How changes in a nanobody affect its predicted grip on a rust-fungus Gag-domain protein

The target is a retrotransposon gag domain-containing protein from the fungus Austropuccinia psidii MF-1, and the sequence here may be only one domain of it. The binder is a nanobody, numbered sequentially along its chain.

Target sequence: MDIQNESLSSEKEALKQLPEPSSWPKFSRTGEYDHMELIDYIYGLFIYVPSISDYWITARLNKAFKGHASIWYTKMKQIHGRRNWPWWKSEIIKEDSKGTWI
Starting binder, the first reference: QVQLQESGGGLVQAGGSLRLSCAASGNTSRIYLMGWYRQAPGKEREFVAAITRRGRTRYADSVKGRFTISRDNAKNTVYLQMNSLKPEDTAVYYCASDFGEYWGQGTQVTVSS

Predicted complex (target, then binder):
């Protein structure tokens, strides 16, 4: 019980150091901010606060998408439910290689 | 499948320098984060440094200011420049991709007094 409470407190302190999710750069199918930039940014969050949980980031991943990519993200989340970052990274790479985002 | 191959380890006197290299081969399009970890005898493997494709970096406090991570994306190679080496830097150094999805075999660094 005490160990669990300490872990939660440590995660809360880590969360204070991250950029607000509303301020995250947003990926779309077009523009200079491509899927490689998106994946790179997410890894940047993980290395910025090494104690950050995978779930904290993936639960807010919708904040990293806009336009057609956001439509794709919403469909994938509805179909597959909660997934970790390695899964999302793989799906982002696959979708980009197909040339589709819908 | 990705293969990681470290090189550049060796024996060096305290205060000296070494440069480690890690060459990635295979399906390297999957690699976004490259990092260095180290493990001294009888200790757990510990984080040393990491770098993203765009050059975002992070260092362990124990090496900050002395070690520099860099990468050459065209060569799929990551480097660790280690300066002002201390005996406590003695360890096997491992290259890893994407938080340990793939690991190299390790390269020994020994710093003598």
């Amino acid at each position: 019980m005490d160990i669990q409470n300490e872990s939660l407190s440590s995660e809360k302190e880590a969360l204070k150091q991250l950029p607000e999710p509303s301020s995250w750069p947003k990926f779309s199918r077009t523009g200079e901010y491509d899927h490689m930039e998106l994946i790179d940014y997410i890894y940047g969050l993980f290395i910025y606060v090494p104690s950050i949980s995978d779930y904290w980031i993936t639960a807010r991943l919708n904040k990293a998408f806009k336009g057609h990519a956001s439509i794709w993200y919403t469909k994938m989340k509805q179909i597959h439910g909660r997934r970790n970052w390695p899964w999302w990274k793989s799906e982002i790479i696959k979708e980009d290689s197909k040339g589709t985002w819908i | 499948q990705v293969q990681l191959q470290e090189s550049g380890g060796g024996l060096v006197q305290a205060g000296g320098s070494l440069r480690l290299s890690c060459a990635a081969s295979g399906n390297t399009s999957r690699i976004y984060l490259m990092g260095w970890y180290r493990q001294a005898p009888g200790k757990e493997r510990e984080f040393v440094a990491a770098i993203t494709r765009r050059g975002r970096t992070r260092y362990a406090d124990s090496v900050k200011g002395r070690f520099t991570i860099s990468r050459d994306n065209a060569k799929n190679t990551v480097y660790l420049q280690m300066n002002s080496l201390k005996p406590e830097d003695t360890a096997v150094y491992y290259c890893a991709s994407d938080f340990g999805e793939y690991w190299g075999q390790g390269t020994q660094v020994t710093v003598s007094s």

The site on the target is mostly helical. Tyr43, Phe46 and Ile47 offer a greasy, aromatic surface, Met36 and Ile39 add more of it, Glu37 and Asp40 bring negative charge, and Lys89 is a positive spot at the edge. In the starting binder, Leu33 (CDR1) and Phe99 (CDR3) cover the greasy part, the CDR2 arginines work around Glu37 and Asp40, and Asp98 in CDR3 pairs with Lys89. Every structure and every outcome below comes from a structure prediction model, and nothing has been measured in a lab.

Each step starts from the reference, meaning the best design so far.

Step 1 is p.Leu33Pro, in CDR1. Put simply, p.Leu33Pro is predicted to make this binder stick to the target much less tightly, so the reference stays. Leu33 lies against the target's Tyr43 and Ile47, and the model can't place the proline variant reliably. Proline is smaller and stiffer, so it probably fills that greasy spot less well in this version of the binder.

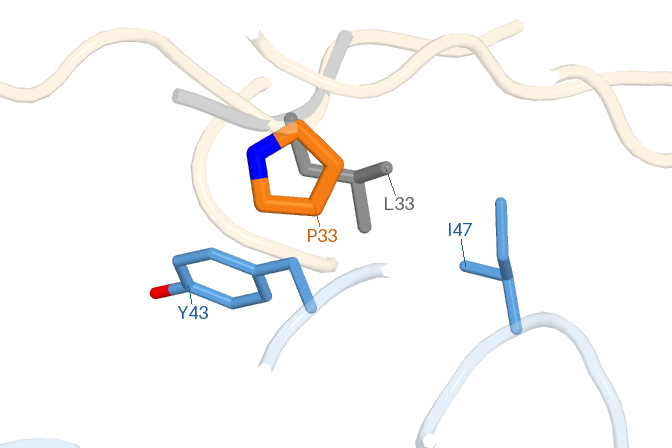
Binder mutation p.Leu33Pro near target Tyr43 and Ile47, old side chain gray, new one orange and target residues blue, with the variant laid onto the earlier design's pose. The close-ups each come from a single predicted structure, whose polar contacts are dashed; some don't hold up in repeat predictions, and the text doesn't count them.

Step 2 is p.Asp98Ser, in CDR3. If p.Asp98Ser is introduced into the binder, binding to the target is predicted to weaken greatly, and the reference stays. Asp98 touches the target's Tyr43 and forms a salt bridge with its Lys89. Serine has no charge to offer that lysine, which is a likely reason for the drop, though the variant's pose is unreliable.

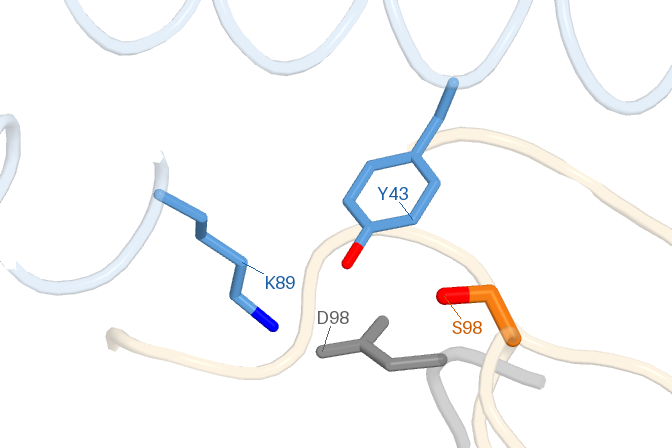
Binder mutation p.Asp98Ser near target Tyr43 and Lys89, with the variant laid onto the earlier design's pose.

Step 3 combines p.Arg30Ser + p.Ile31Tyr + p.Arg54Leu, across CDR1 and CDR2. Carrying these, the binder is predicted to be improved in binding relative to the reference, and it becomes the new reference. Leu54 gives up Arg54's salt bridge with the target's Glu37 but still lies against Glu37 and Asp40, and its backbone hydrogen bond to Asp40 remains. Ser30 loses a backbone hydrogen bond to Lys89, and Tyr31 has no lasting contact yet. Nearby, the binder's Tyr32 reaches the target's Ile93 and Arg53 reaches Met36. The three mutations came together, so none can take the credit alone.

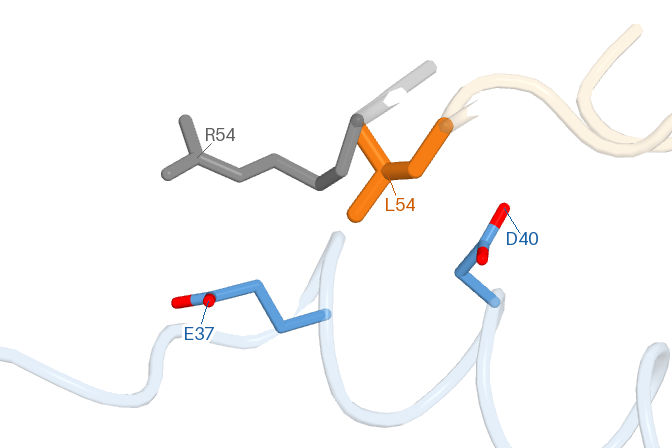
Binder mutation p.Arg54Leu near target Glu37 and Asp40.

Step 4 is p.Leu54Val, in CDR2. What the p.Leu54Val variant does to binding, relative to the reference, is predicted to be a reduction, so Leu54 stays. Valine keeps the backbone hydrogen bond to the target's Asp40 and still touches that residue, but loses contact with Glu37. Its shorter side chain probably covers less of the target.

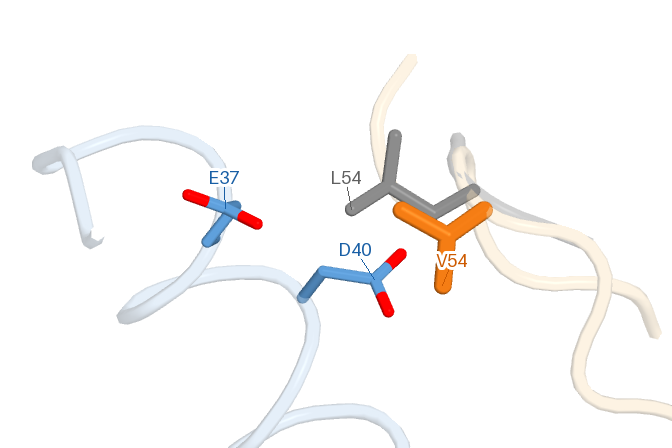
Binder mutation p.Leu54Val near target Glu37 and Asp40.

Step 5 is p.Arg53Tyr, also in CDR2. p.Arg53Tyr is expected to improve binding, and it joins the reference. The contacts don't explain why: arginine and tyrosine both touch the target's Met36 and both make a backbone hydrogen bond to Asp40. An uncharged aromatic ring may simply suit Met36 better.

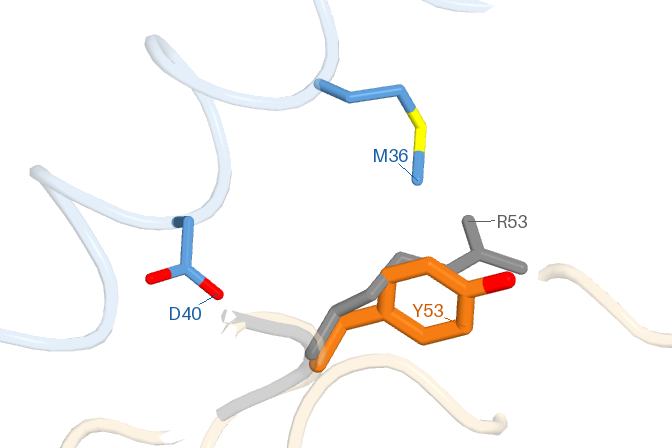
Binder mutation p.Arg53Tyr near target Met36 and Asp40.

Step 6 is p.Thr57Ile, at the edge of CDR2. Put simply, p.Thr57Ile is predicted to make this binder stick to the target about as before, and it isn't carried forward. Both side chains only graze the target's Ile47, so extra greasiness here probably has little to act on.

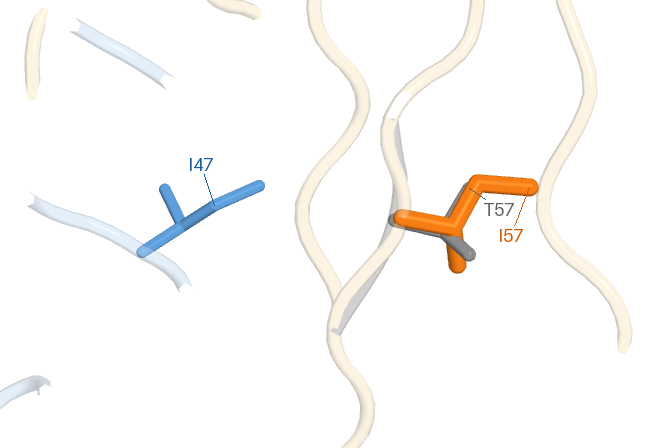
Binder mutation p.Thr57Ile near target Ile47.

Step 7 combines p.Leu54Asn + p.Arg56His + p.Asp98Trp. If these are introduced into the binder, binding to the target is predicted to weaken greatly, and the reference stays. In the reference, Leu54 covers the target's Glu37 and Asp40, Arg56 forms a salt bridge with Asp40 and lies against Tyr41, and Asp98 bonds to Tyr43 and Lys89. Tryptophan can't replace Asp98's charge, which may contribute, but the variant has no dependable pose and the three effects can't be separated.

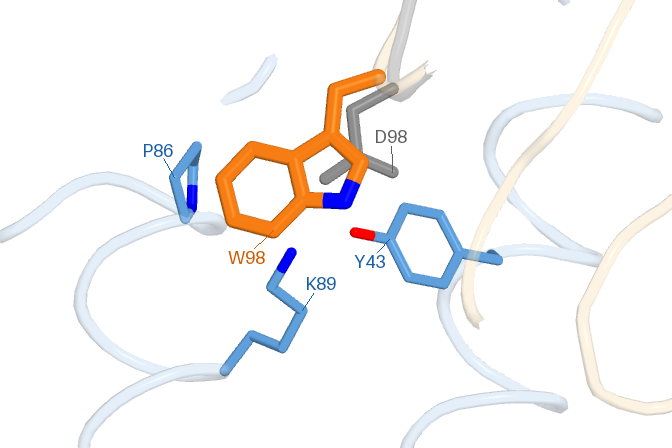
Binder mutation p.Asp98Trp near target Tyr43, Pro86 and Lys89, with the variant laid onto the earlier design's pose.

Step 8 combines p.Leu33Asp + p.Tyr53Val + p.Arg58Tyr. Carrying these, the binder is predicted to be severely impaired in binding relative to the reference, which stays. Leu33 sits on the target's Tyr43 and Ile47, Tyr53 on Met36, and Arg58 on Ile47 and Pro50, with a side-chain hydrogen bond to the backbone of Ile47. A charged aspartate is a poor match for the greasy patch under position 33, though the blame can't be divided.

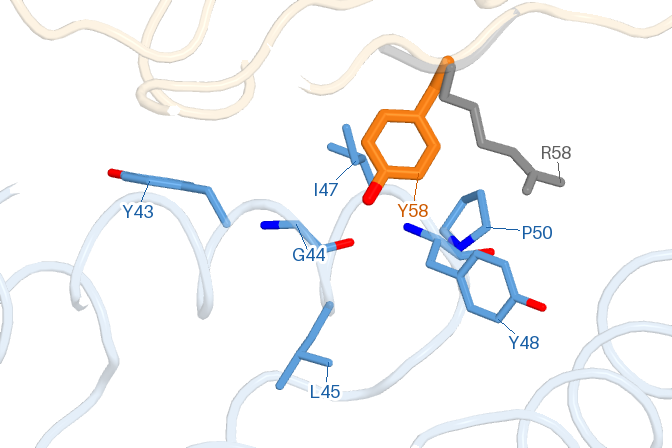
Binder mutation p.Arg58Tyr near target Tyr43, Gly44, Leu45, Ile47, Tyr48 and Pro50, with the variant laid onto the earlier design's pose.

Step 9 is p.Leu33Pro again, now on a reference that carries Ser30, Tyr31, Tyr53 and Leu54. What the p.Leu33Pro variant does to binding, relative to this reference, is predicted to be an improvement, and it is carried forward. Pro33 keeps the target's Tyr43 but drops Ile47. Around it, the binder's Tyr31 now covers Met36 and Ile39, contacts that Tyr32 gives up along with Tyr43, and Ser30 gains a backbone hydrogen bond to Lys89. The contrast with step 1 suggests that proline depends on its surroundings, perhaps on having a tyrosine at 31.

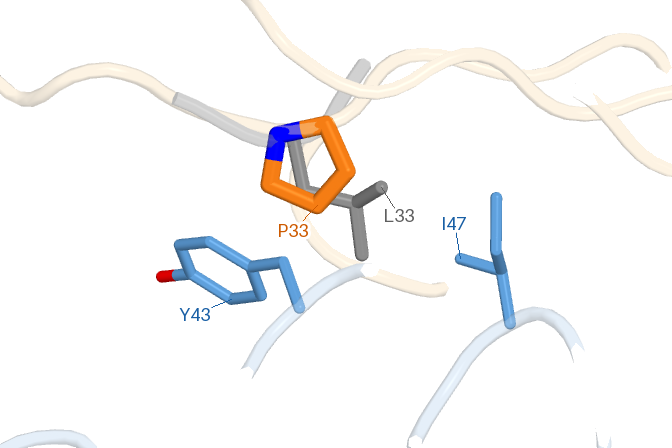
Binder mutation p.Leu33Pro near target Tyr43 and Ile47.

Step 10 is p.Thr52His, in CDR2. p.Thr52His is expected to weaken binding greatly, so Thr52 stays. Threonine hydrogen-bonds to the target's Asp40 and nestles against Tyr43 and Ile47, while the histidine variant can't be placed with confidence. The larger ring may not fit in this spot.

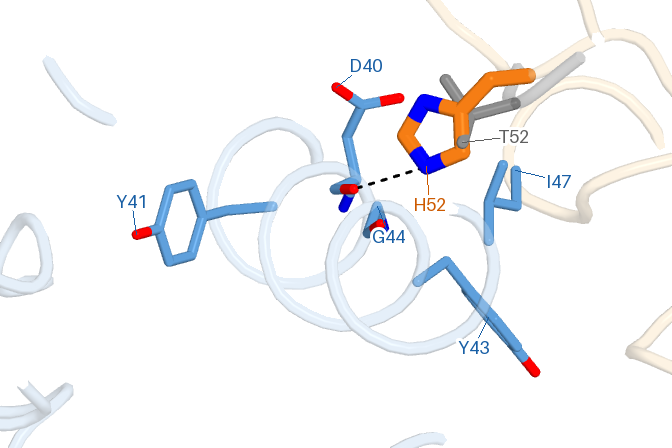
Binder mutation p.Thr52His near target Asp40, Tyr41, Tyr43, Gly44 and Ile47.

Step 11 is p.Leu54Asn. Put simply, p.Leu54Asn is predicted to make this binder stick to the target less tightly, and the reference stays. Asparagine gains a hydrogen bond to the target's Glu37 and keeps the backbone one to Asp40, but it loses Leu54's cover over Met36. The binder's Tyr31 also leaves Ile39, and Arg58 loses its bond to the Ile47 backbone. A polar side chain is probably a weaker partner for Met36.

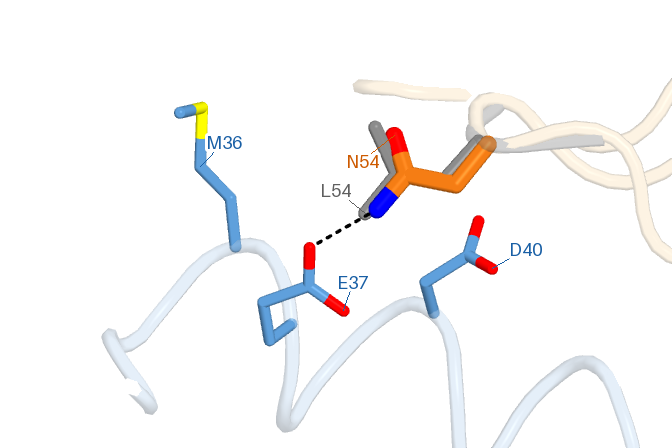
Binder mutation p.Leu54Asn near target Met36, Glu37 and Asp40.

Step 12 combines p.Leu54His + p.Arg56Leu + p.Arg58Tyr. If these are introduced into the binder, binding to the target is predicted to weaken greatly, and none is kept. Leucine at 56 can't form Arg56's salt bridge with the target's Asp40, a plausible part of the loss. Leu54's cover and Arg58's hold on Ile47, Tyr48 and Pro50 are put at risk too, and the pose is unreliable.

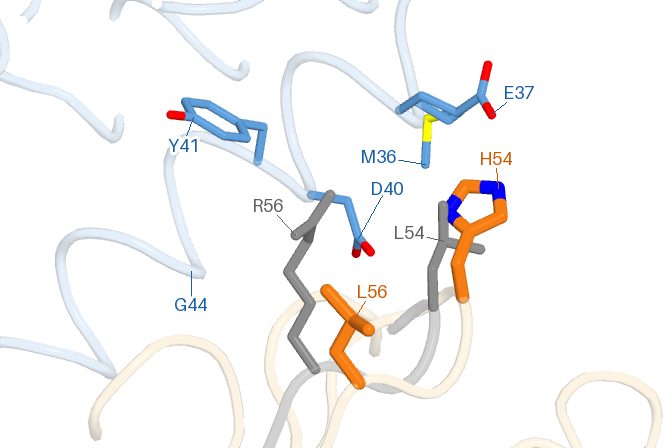
Binder mutations p.Leu54His and p.Arg56Leu near target Met36, Glu37, Asp40, Tyr41 and Gly44.

Step 13 combines p.Leu54Pro + p.Arg56His + p.Arg58Gln. Carrying these, the binder is predicted to be severely impaired in binding relative to the reference, which stays. The same three positions change, again without a trustworthy pose. Histidine is mostly uncharged at neutral pH, so it probably pairs less well with the target's Asp40 than arginine does, but no single mutation is isolated.

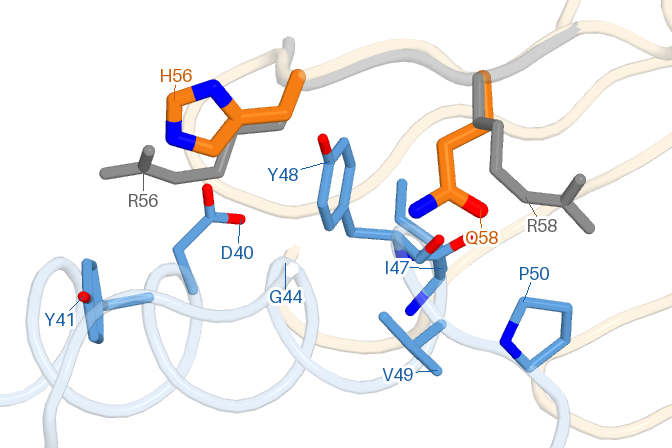
Binder mutations p.Arg58Gln and p.Arg56His near target Asp40, Tyr41, Gly44, Ile47, Tyr48, Val49 and Pro50, with the variant laid onto the earlier design's pose.

Step 14 combines p.Leu54Ile + p.Arg56Asn + p.Phe99Tyr. What this variant does to binding, relative to the reference, is predicted to be a large reduction, so the reference stays. Phe99 lies against the target's Tyr43, Phe46 and Ile47, where tyrosine would add a polar group. Asn56 also lacks the charge that Arg56 offers Asp40. Either could matter, and without a firm pose the contacts can't settle it.

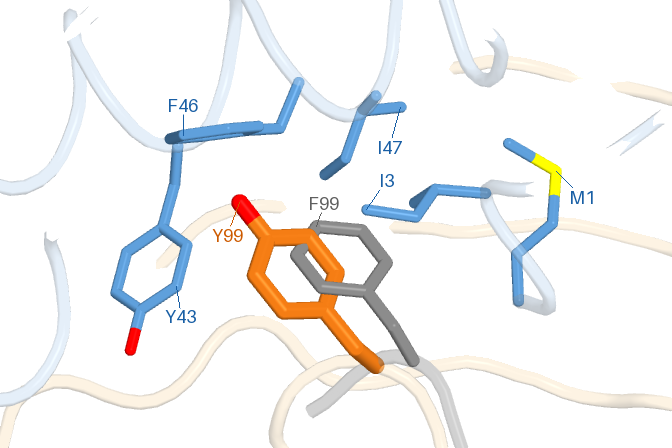
Binder mutation p.Phe99Tyr near target Met1, Ile3, Tyr43, Phe46 and Ile47.

Step 15 is p.Leu54Phe. p.Leu54Phe is expected to weaken binding, and Leu54 stays. Phenylalanine keeps all of leucine's contacts with the target's Met36, Glu37 and Asp40, but the binder's Tyr53 loses Met36. The bulkier ring may be crowding its neighbor.

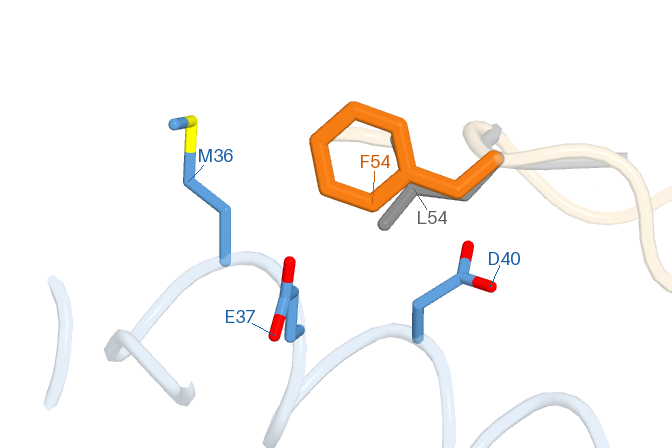
Binder mutation p.Leu54Phe near target Met36, Glu37 and Asp40.

Step 16 is p.Tyr53Pro. Put simply, p.Tyr53Pro is predicted to make this binder stick to the target less tightly, so Tyr53 stays. Proline touches the target's Tyr43 but loses both Met36 and the backbone hydrogen bond to Asp40, and Ser30 loses its own to Lys89. Proline lacks the broad aromatic ring that probably helps to cover Met36.

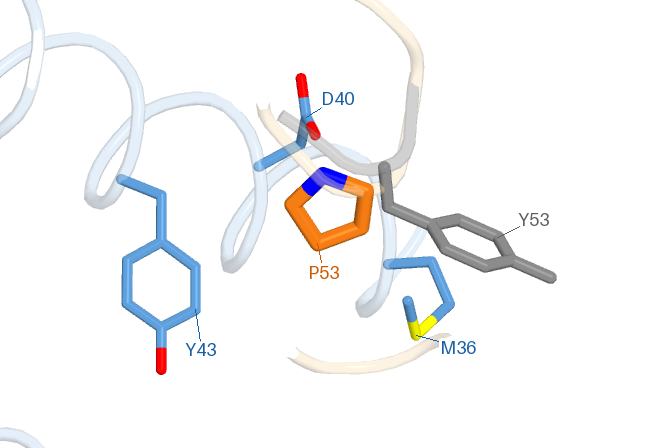
Binder mutation p.Tyr53Pro near target Met36, Asp40 and Tyr43.

Step 17 combines p.Ser30Lys + p.Leu54Phe + p.Asp98Phe. If these are introduced into the binder, binding to the target is predicted to weaken, and the reference stays. Phe98 gains the target's Ile47 and Pro50, and Pro33 gains Ile47, but Phe99 leaves Ile47, Tyr53 leaves Met36, and Arg58 loses its bond to the Ile47 backbone. Lys30 has no lasting contact, perhaps because it and the target's Lys89 are both positive. Phe54 alone was already unfavorable in step 15, but the shares can't be separated.

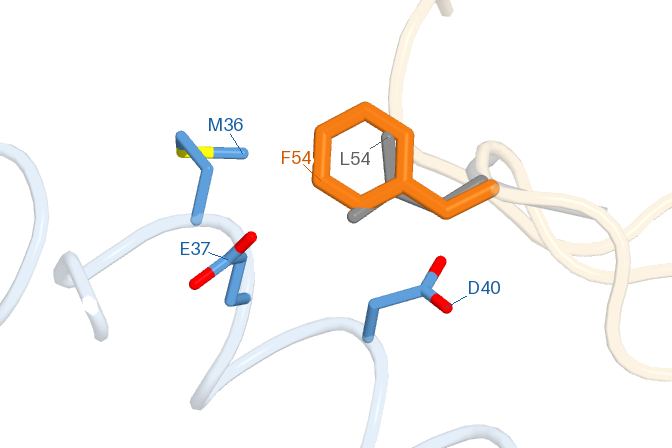
Binder mutation p.Leu54Phe, from the combined variant, near target Met36, Glu37 and Asp40.

Step 18 is p.Tyr53Phe. Carrying p.Tyr53Phe, the binder is predicted to be essentially unchanged in binding relative to the reference, and Tyr53 is kept. Both residues touch the target's Met36 and make the backbone hydrogen bond to Asp40, so tyrosine's hydroxyl probably adds little.

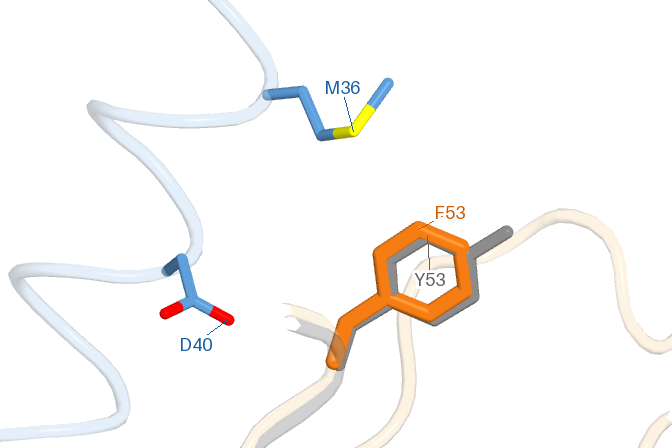
Binder mutation p.Tyr53Phe near target Met36 and Asp40.

The best design overall is therefore the one from step 9. It carries p.Arg30Ser + p.Ile31Tyr + p.Leu33Pro + p.Arg53Tyr + p.Arg54Leu, and its predicted binding is far better than the starting binder's.

Final binder: QVQLQESGGGLVQAGGSLRLSCAASGNTSSYYPMGWYRQAPGKEREFVAAITYLGRTRYADSVKGRFTISRDNAKNTVYLQMNSLKPEDTAVYYCASDFGEYWGQGTQVTVSS

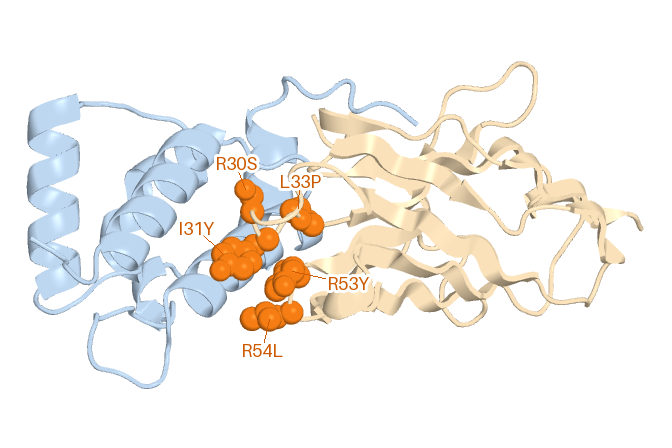
The whole final complex, target pale blue and binder pale orange, with the side chains that differ from the start as orange spheres.

As for what this target wants from a binder, the predictions favor a greasy, well-fitted surface with a few polar anchors around Asp40. Position 54 wants leucine: valine, asparagine and phenylalanine each do worse alone. Position 53 favors an aromatic residue over Met36, with tyrosine and phenylalanine about equal, and proline is best avoided. Position 52 should stay threonine rather than histidine.

Tyr31 and Pro33 look like a good pairing over Met36, Ile39 and Tyr43, but proline at 33 failed in the original background, so test it in context. Keeping Arg56 for Asp40, Arg58 for the stretch from Ile47 to Pro50, and Phe99 for Tyr43, Phe46 and Ile47 is the cautious choice. They were only ever changed in combinations, all of which did far worse, so the evidence for each is indirect.

Asp98 mattered in the starting binder, where serine did badly. In the final design it has no firm contact, and its replacements since then were tested only alongside other mutations, so its role there is open. Position 57 seems tolerant, at least of isoleucine. Above all, avoid trading away the greasy cover on Met36 for a single new hydrogen bond, as asparagine at 54 does.